# Nanobody substitutions against a cyanobacterial cyclic nucleotide-binding protein

Target, a cyclic nucleotide-binding protein from Cyanobacteriota: MLGPIQAIELLMTTPNHQTYSAGDKIFEIGSVGEVMYGVIEGAVDLWVEGQVVETISAGDVFGEGALVQNSHLRASTAVAKTDCRLALVDETHFKFLVQETPLFALEVIRSLSTRLRALKAA

Starting nanobody, numbered sequentially along the chain: QVQLVESGGGLVQAGGSLRLSCAASGRTFSIIIMGWFRQAPGKEREFVAAIGWITGRTYYADSVKGRFTISRDNAKNTVYLQMNSLKPEDTAVYYCAAVELRLGLGLLALKYYWGQGTQVTVSS

Predicted structure:
């Protein structure tokens, strides 16, 4: 789709960070998502059916399902638990980061693996 | 925390050549890409060339392919832009740029650095 040149141009012109106040809704279950998020500071709660199913802390990522799943739909509602600062990455930037530094992909996989293990232990 | 210093700009006749250099200093170990953009008076800044710092893969705007070559010297934290067969439309301020990715702090803390720019003027 977009080549690496277009991804580089987007990286240089696209805002990477956004701040949220505690209680702010970042996205809603069932909506179409075009970015994933990394938590730089603070924490985010993921809600399904009125229950917090995960809390995402600084150093972790969320919302990647909208980039990797064919539906591009959000599987949860994300709400800032605290004041937070988030990094936003769209599909083009994600693919470019994976291409130029595979360690980025390994860090995403590690985060997801750690969280899956925690859920299985609960 | 990364400083970029360009050099090598100047006045050259059409058909001539110039070599730009951009030296990076400071916290350079997390740089994933470096490159060049340019801006002519009254126009938007446009991409020229880039090189993946880890991969060595090169990227070029269509307008410069075959004429410009980007290269790197990782030991000197320096990227070069060899500009051949220069045309008057290549006249612009050329900016060095770098992208840093810091792992472990959300994985997605991209930071951008720009040099001060160096003037390239191609006379006909």
């Amino acid at each position: 789709m977009l080549g690496p040149i277009q991804a580089i141009e987007l990286l240089m012109t696209t805002p990477n960070h956004q701040t949220y106040s505690a209680g702010d809704k970042i996205f809603e279950i069932g909506s179409v998502g075009e970015v994933m998020y990394g938590v730089i500071e603070g924490a985010v709660d993921l809600w399904v059916e009125g229950q917090v199913v995960e809390t995402i802390s600084a150093g972790d990522v969320f919302g990647e399902g909208a980039l990797v799943q064919n539906s591009h739909l959000r599987a949860s509602t994300a709400v800032a638990k605290t004041d937070c600062r988030l990094a936003l990455v769209d599909e083009t930037h994600f693919k470019f980061l994976v291409q130029e530094t595979p360690l980025f992909a390994l860090e995403v996989i590690r985060s997801l693996s750690t969280r899956l293990r925690a859920l299985k232990a609960a | 925390q990364v400083q970029l210093v360009e050099s090598g700009g100047g006045l050259v006749q059409a058909g001539g050549s110039l070599r730009l250099s951009c030296a990076a200093s400071g916290r350079t170990f997390s740089i994933i890409i470096m490159g060049w953009f340019r801006q002519a008076p009254g126009k938007e800044r446009e991409f020229v060339a880039a090189i993946g710092w880890i991969t060595g893969r090169t990227y070029y705007a269509d307008s410069v392919k075959g004429r410009f070559t980007i290269s790197r010297d990782n030991a000197k934290n320096t990227v070069y832009l060899q500009m051949n067969s220069l045309k008057p439309e290549d006249t612009a301020v050329y900016y060095c740029a770098a992208v840093e990715l810091r792992l472990g702090l959300g994985l997605l803390a991209l930071k951008y650095y720009w040099g001060q720019g160096t003037q390239v003027t191609v006379s006909s």

All structures and binding effects described here came from computational prediction rather than laboratory measurement.

## T55N

The first candidate, T55N, had a looser predicted hold on the target than the starting design, which served as the template. In CDR2, T55 had hydrogen-bonded to target E100 and packed against it. Asparagine can also donate a hydrogen bond but lacks threonine's branched shape. The candidate could not be placed reliably, so the cause remained uncertain.

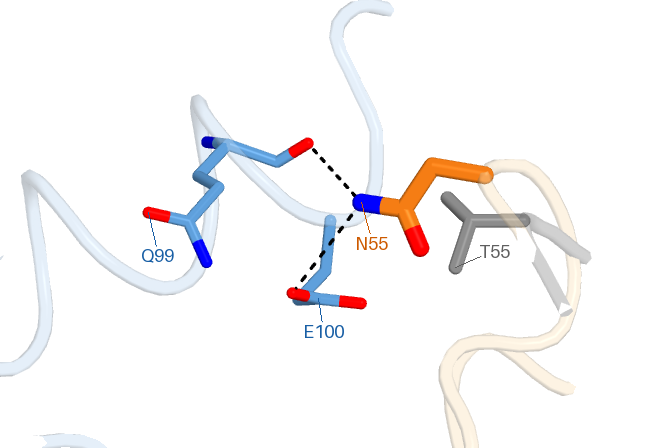
T55N near target Q99 and E100, with the old side chain gray, the new one orange and target residues blue. Each close-up shows one of several predicted models, with close polar atoms joined by dashes; some don't hold up in repeat predictions, and the text doesn't count them.

## I54F

Predicted affinity with I54F stayed about level with the template's. This CDR2 isoleucine only grazed target E100 and T101, and phenylalanine found no consistent partner, suggesting a peripheral position.

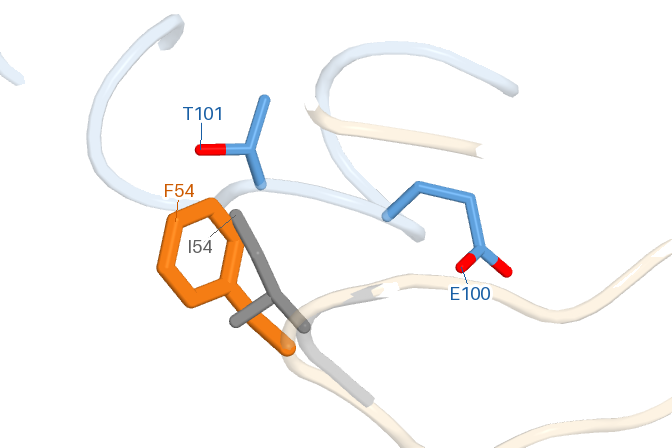
I54F beside target E100 and T101.

## G52D

Giving the binder G52D led to a predicted loss of binding. G52, also in CDR2, lay just within reach of target E100. No dependable pose emerged for the candidate, but aspartate plausibly crowded the site and may have repelled the glutamate.

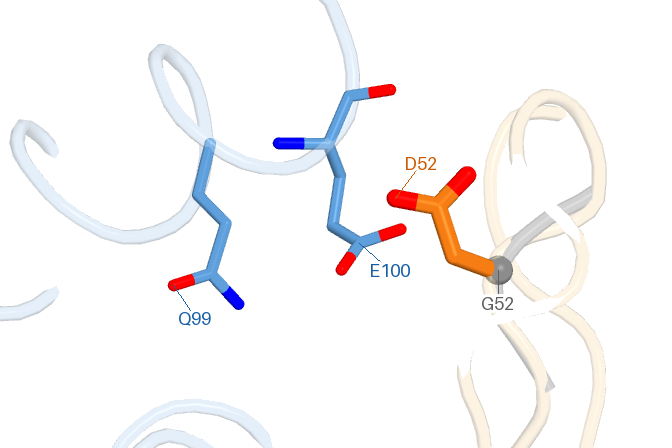
G52D laid onto the template's pose, with target Q99 and E100.

## L107I

In the prediction, L107I was a neutral change. The CDR3 leucine had packed against target F104; isoleucine kept that contact and added target V61, E107 and V108. Binder L101 meanwhile lost target F104, perhaps offsetting the additions. The template was unchanged.

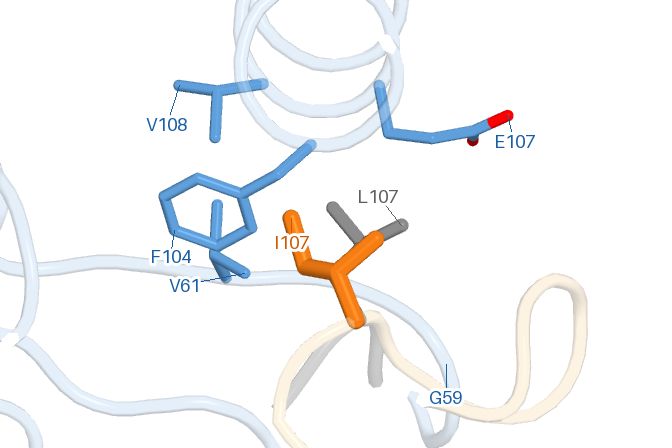
L107I with target V61, F104, E107 and V108.

## Y112N

With Y112N, the modelled association improved. The CDR3 tyrosine had packed against target L11 and M12 and hydrogen-bonded to the L11 backbone. Asparagine gave up the L11 packing, still rested on M12, and bonded to the backbone of both residues. A compact amide apparently suited these main-chain groups near the end of a target helix. This candidate became the template.

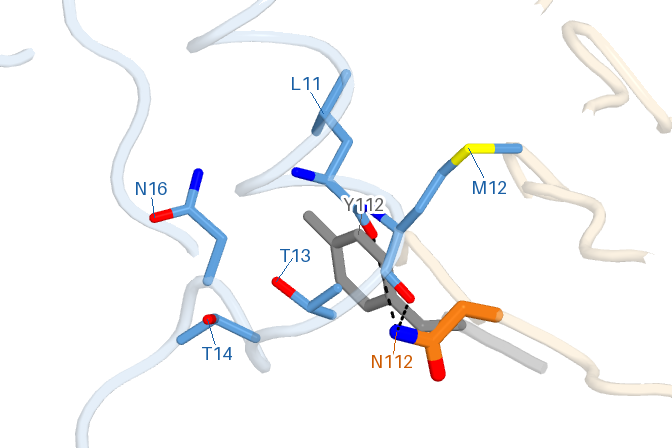
Y112N alongside target L11, M12, T13 and T14.

## A50S

A50S brought a predicted drop in affinity. The CDR2 alanine had packed against target I8, and the serine candidate yielded no trustworthy pose. A hydroxyl beside that hydrocarbon side chain may have shed water without finding a replacement partner.

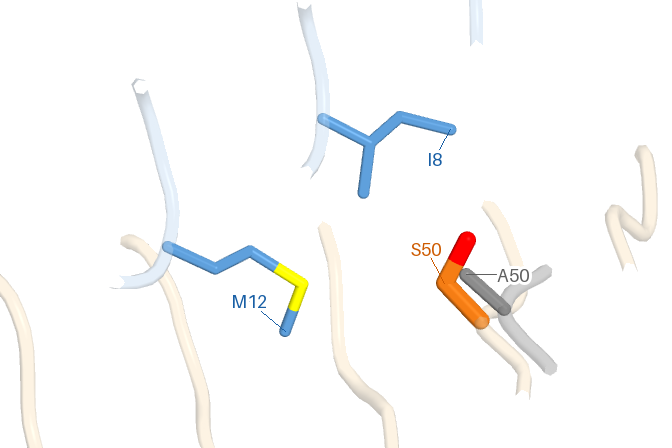
A50S near target I8 and M12.

## L108F

Against the template, L108F had a firmer predicted grip. In CDR3, L108 had touched target G38 and A87. Phenylalanine kept both and extended to target G59, V61 and F104, probably because a broad ring better covered this patch of small and hydrophobic residues.

Binder L103 also traded target L103 for F104, binder L107 lost target V61, and binder N112 gained a hydrogen bond to the backbone of target T14. L108F was carried forward.

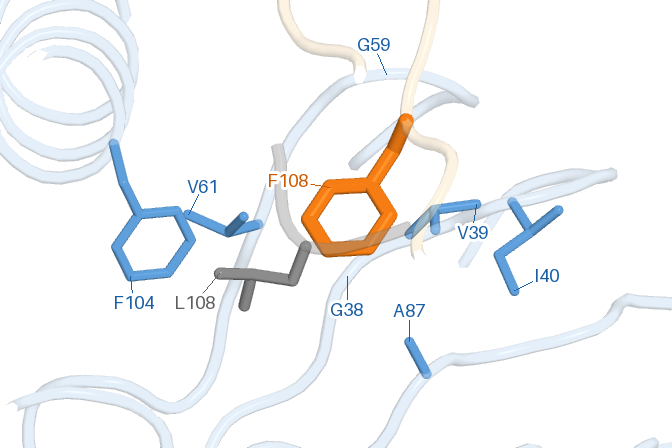
L108F with target G38, G59, V61, A87 and F104, the old binder laid onto the new pose.

## Y59Q/L103A/L110W

Computed affinity fell far below the template's with Y59Q/L103A/L110W. In CDR2, Y59 had packed on target P4 and I8 while hydrogen-bonding to Q99 and E100; glutamine merely touched target I5 and Q6. In CDR3, L103A removed packing against target F104 and E107, whereas L110W extended from target L11 to N16, V89 and L97.

Binder F108 also lost target G59, and binder N112 and W114 lost hydrogen bonds to the backbone of target T14 and M12, respectively. Losing the tyrosine's combined packing and polar roles looked costly, but no substitution could be blamed individually.

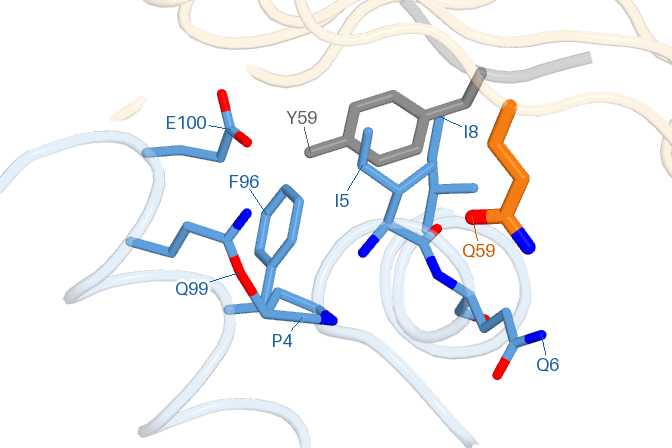
Y59Q with target P4, I5, Q6, I8, Q99 and E100.

## G106L

Introducing G106L weakened predicted binding. The CDR3 glycine had barely reached target A58 and G59, and leucine packed against target G59 and E107. However, binder F108 exchanged target G59 for V89, binder L110 lost target L11, and binder N112 lost its bond to target T14. The added bulk seemed to displace the loop.

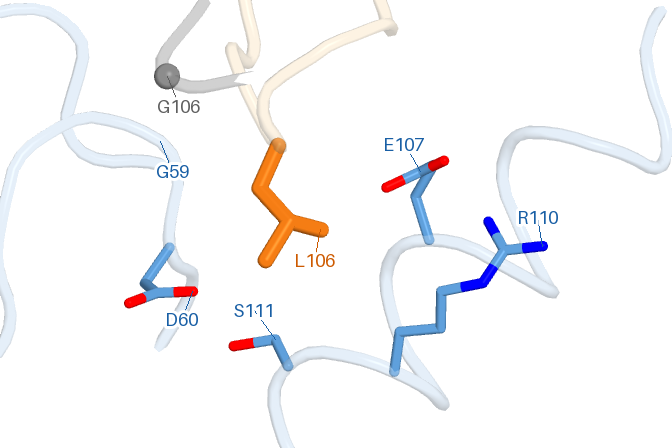
G106L near target G59, D60 and E107, the old binder laid onto the new pose.

## L110I

L110I amounted to a predicted improvement. The side chain switched from packing on target L11 to packing on N16, in a target loop. That exchange offered no clear explanation for the gain. The candidate became the new template.

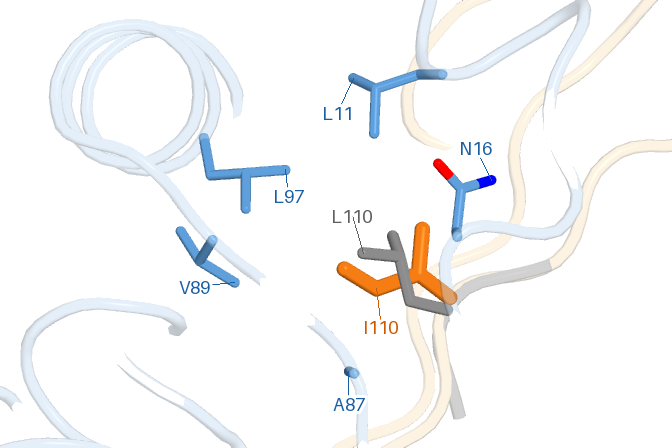
L110I with target L11 and N16.

## F108A/I110L/K111I

With F108A/I110L/K111I, the modelled association deteriorated sharply. A108 lost all of the ring's packing and instead hydrogen-bonded through its backbone to target N16. The restored L110 touched target L11, N16 and L97 and made a backbone hydrogen bond to target H17. Binder position 111 had no steady contact either way.

Binder A97, L103 and N112 also lost their contacts with target M12, F104 and T14, respectively. Removing the ring was a plausible cause, though the combination could not establish it.

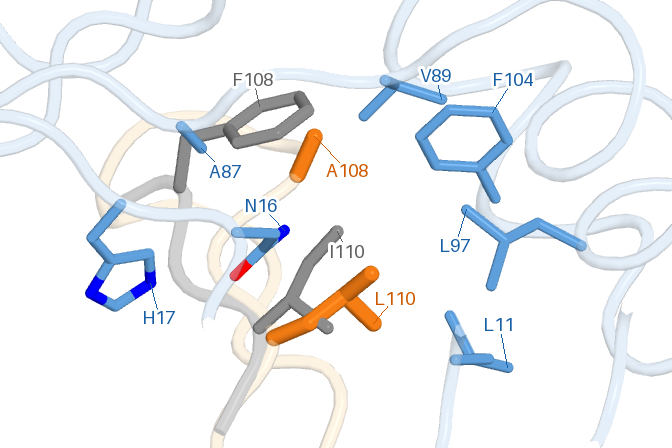
F108A and I110L with target L11, N16, H17, A87 and F104, the old binder laid onto the new pose.

## F108N

F108N alone produced a large predicted loss of affinity. Asparagine retained target G38 but left G59, V61, A87 and F104, and binder N112 lost its bond to target T14. Binder L107 and I110 reached target V61 and L11, respectively, without making up the difference. Together with L108F, this suggested that the site rewarded a large hydrophobic surface.

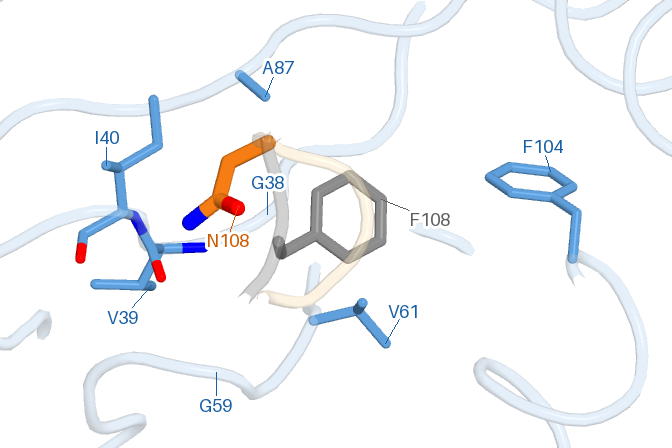
F108N facing target G38, G59, V61, A87 and F104.

## A97N

The predicted hold of A97N was far looser than the template's. At the base of CDR3, alanine had packed against target M12. Asparagine kept that contact and added a hydrogen bond to the M12 backbone, while binder I110 gained a backbone bond to target H17.

Yet framework W114 lost both its packing and its hydrogen bond with target M12, and binder N112 lost target T14. The larger, polar side chain probably disrupted the fit around the methionine.

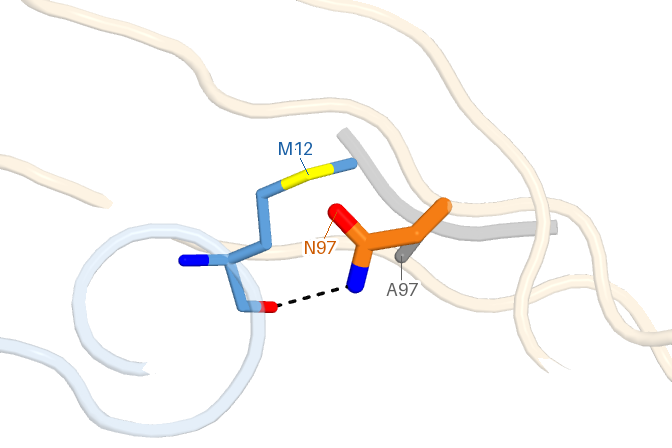
A97N against target M12.

## S30G/V99L/K111L

Predicted affinity rose above the template's with S30G/V99L/K111L. Binder positions 30, in CDR1, and 111, in CDR3, had no steady target contact before or after. At CDR3 position 99, leucine packed on target L11 and M12 as valine had.

Elsewhere, binder G106 gained a main-chain hydrogen bond with target G59, and binder L101 reached target L97. Binder I33 traded target I8 for E100, and framework F37 lost target T13. The longer leucine may have adjusted the loop's seating, but no substitution was tested alone. All three were carried forward.

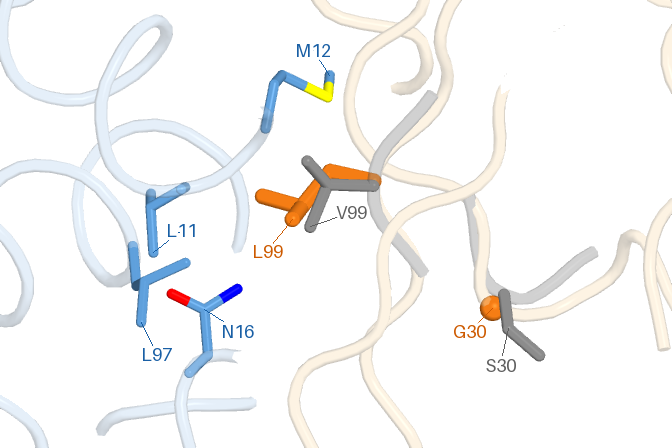
V99L and S30G, with target L11, M12, N16 and L97.

## G52L

Adding G52L caused a severe loss of predicted binding. Where glycine had only brushed target E100, leucine packed on F96 and E100. Binder I32, I33 and F47 lost target T101, E100 and I8, respectively, despite new contacts with target I5, I8 and T13. Since both aspartate and leucine fared worse than glycine, limited space was the simplest shared explanation.

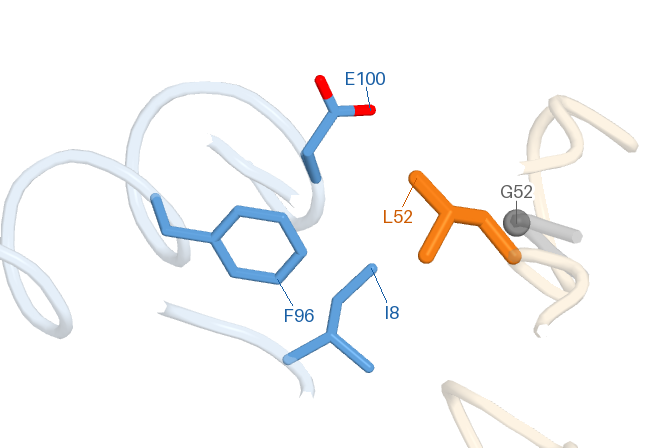
G52L with target I8, F96 and E100.

## I33T

I33T was a major setback in the prediction. The CDR1 isoleucine had packed against target M12, F96 and E100, and threonine kept only M12 and F96. Binder F37 and W114 picked up target T13, but binder L101 lost target L97 and the bond between binder G106 and target G59 disappeared. A shorter, more polar side chain probably filled this largely hydrophobic site less well.

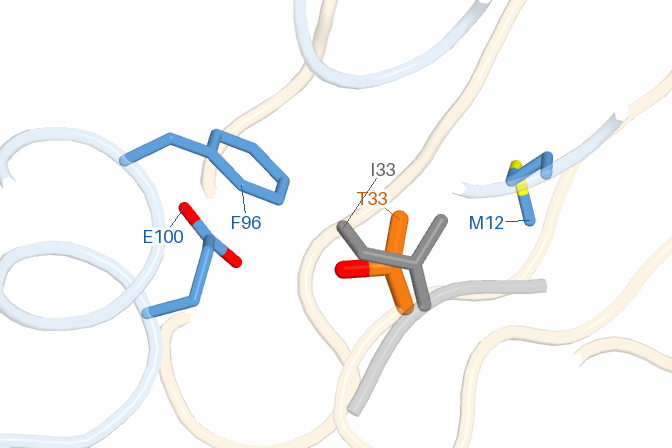
I33T with target M12, F96 and E100.

## The resulting design

The best design carried S30G/V99L/L108F/L110I/K111L/Y112N. It was predicted to bind far better than the starting nanobody, with a confidently modelled interface.

Final sequence: QVQLVESGGGLVQAGGSLRLSCAASGRTFGIIIMGWFRQAPGKEREFVAAIGWITGRTYYADSVKGRFTISRDNAKNTVYLQMNSLKPEDTAVYYCAALELRLGLGLFAILNYWGQGTQVTVSS

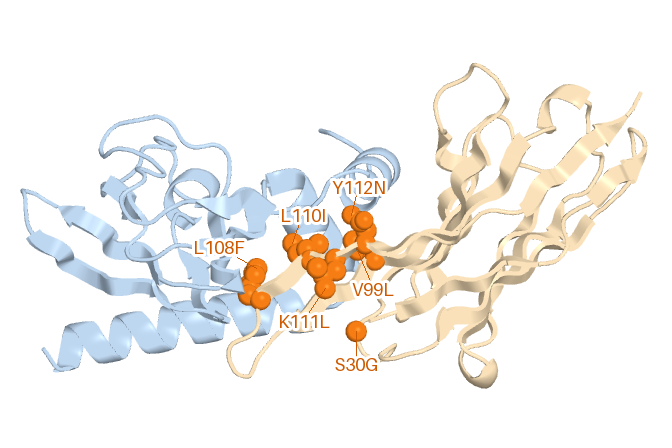
The final complex, with the target pale blue, the binder pale orange and side chains that differ from the start shown as orange spheres.

## What the predictions favored

The predictions favored hydrophobic packing around target M12, supplied by binder I33, F37, A97, L99 and W114, with a compact amide at binder 112 bonding to the backbone of target L11, M12 and T14. They also favored an aromatic ring at binder 108, covering target G38, G59, V61, A87 and F104. Binder L101 and L103 flanked target F104, and isoleucine was preferred to leucine at binder 110.

Target Q99 and E100 were met by hydrogen bonds from binder Y59, with binder T55 also bonding to E100. Binder F47 and A50 packed against target I8.

The changes to avoid were added bulk at binder G52 and G106, polar replacements for binder I33, A50, A97 and F108, and asparagine in place of binder T55. New contacts often failed to help when neighboring residues lost theirs.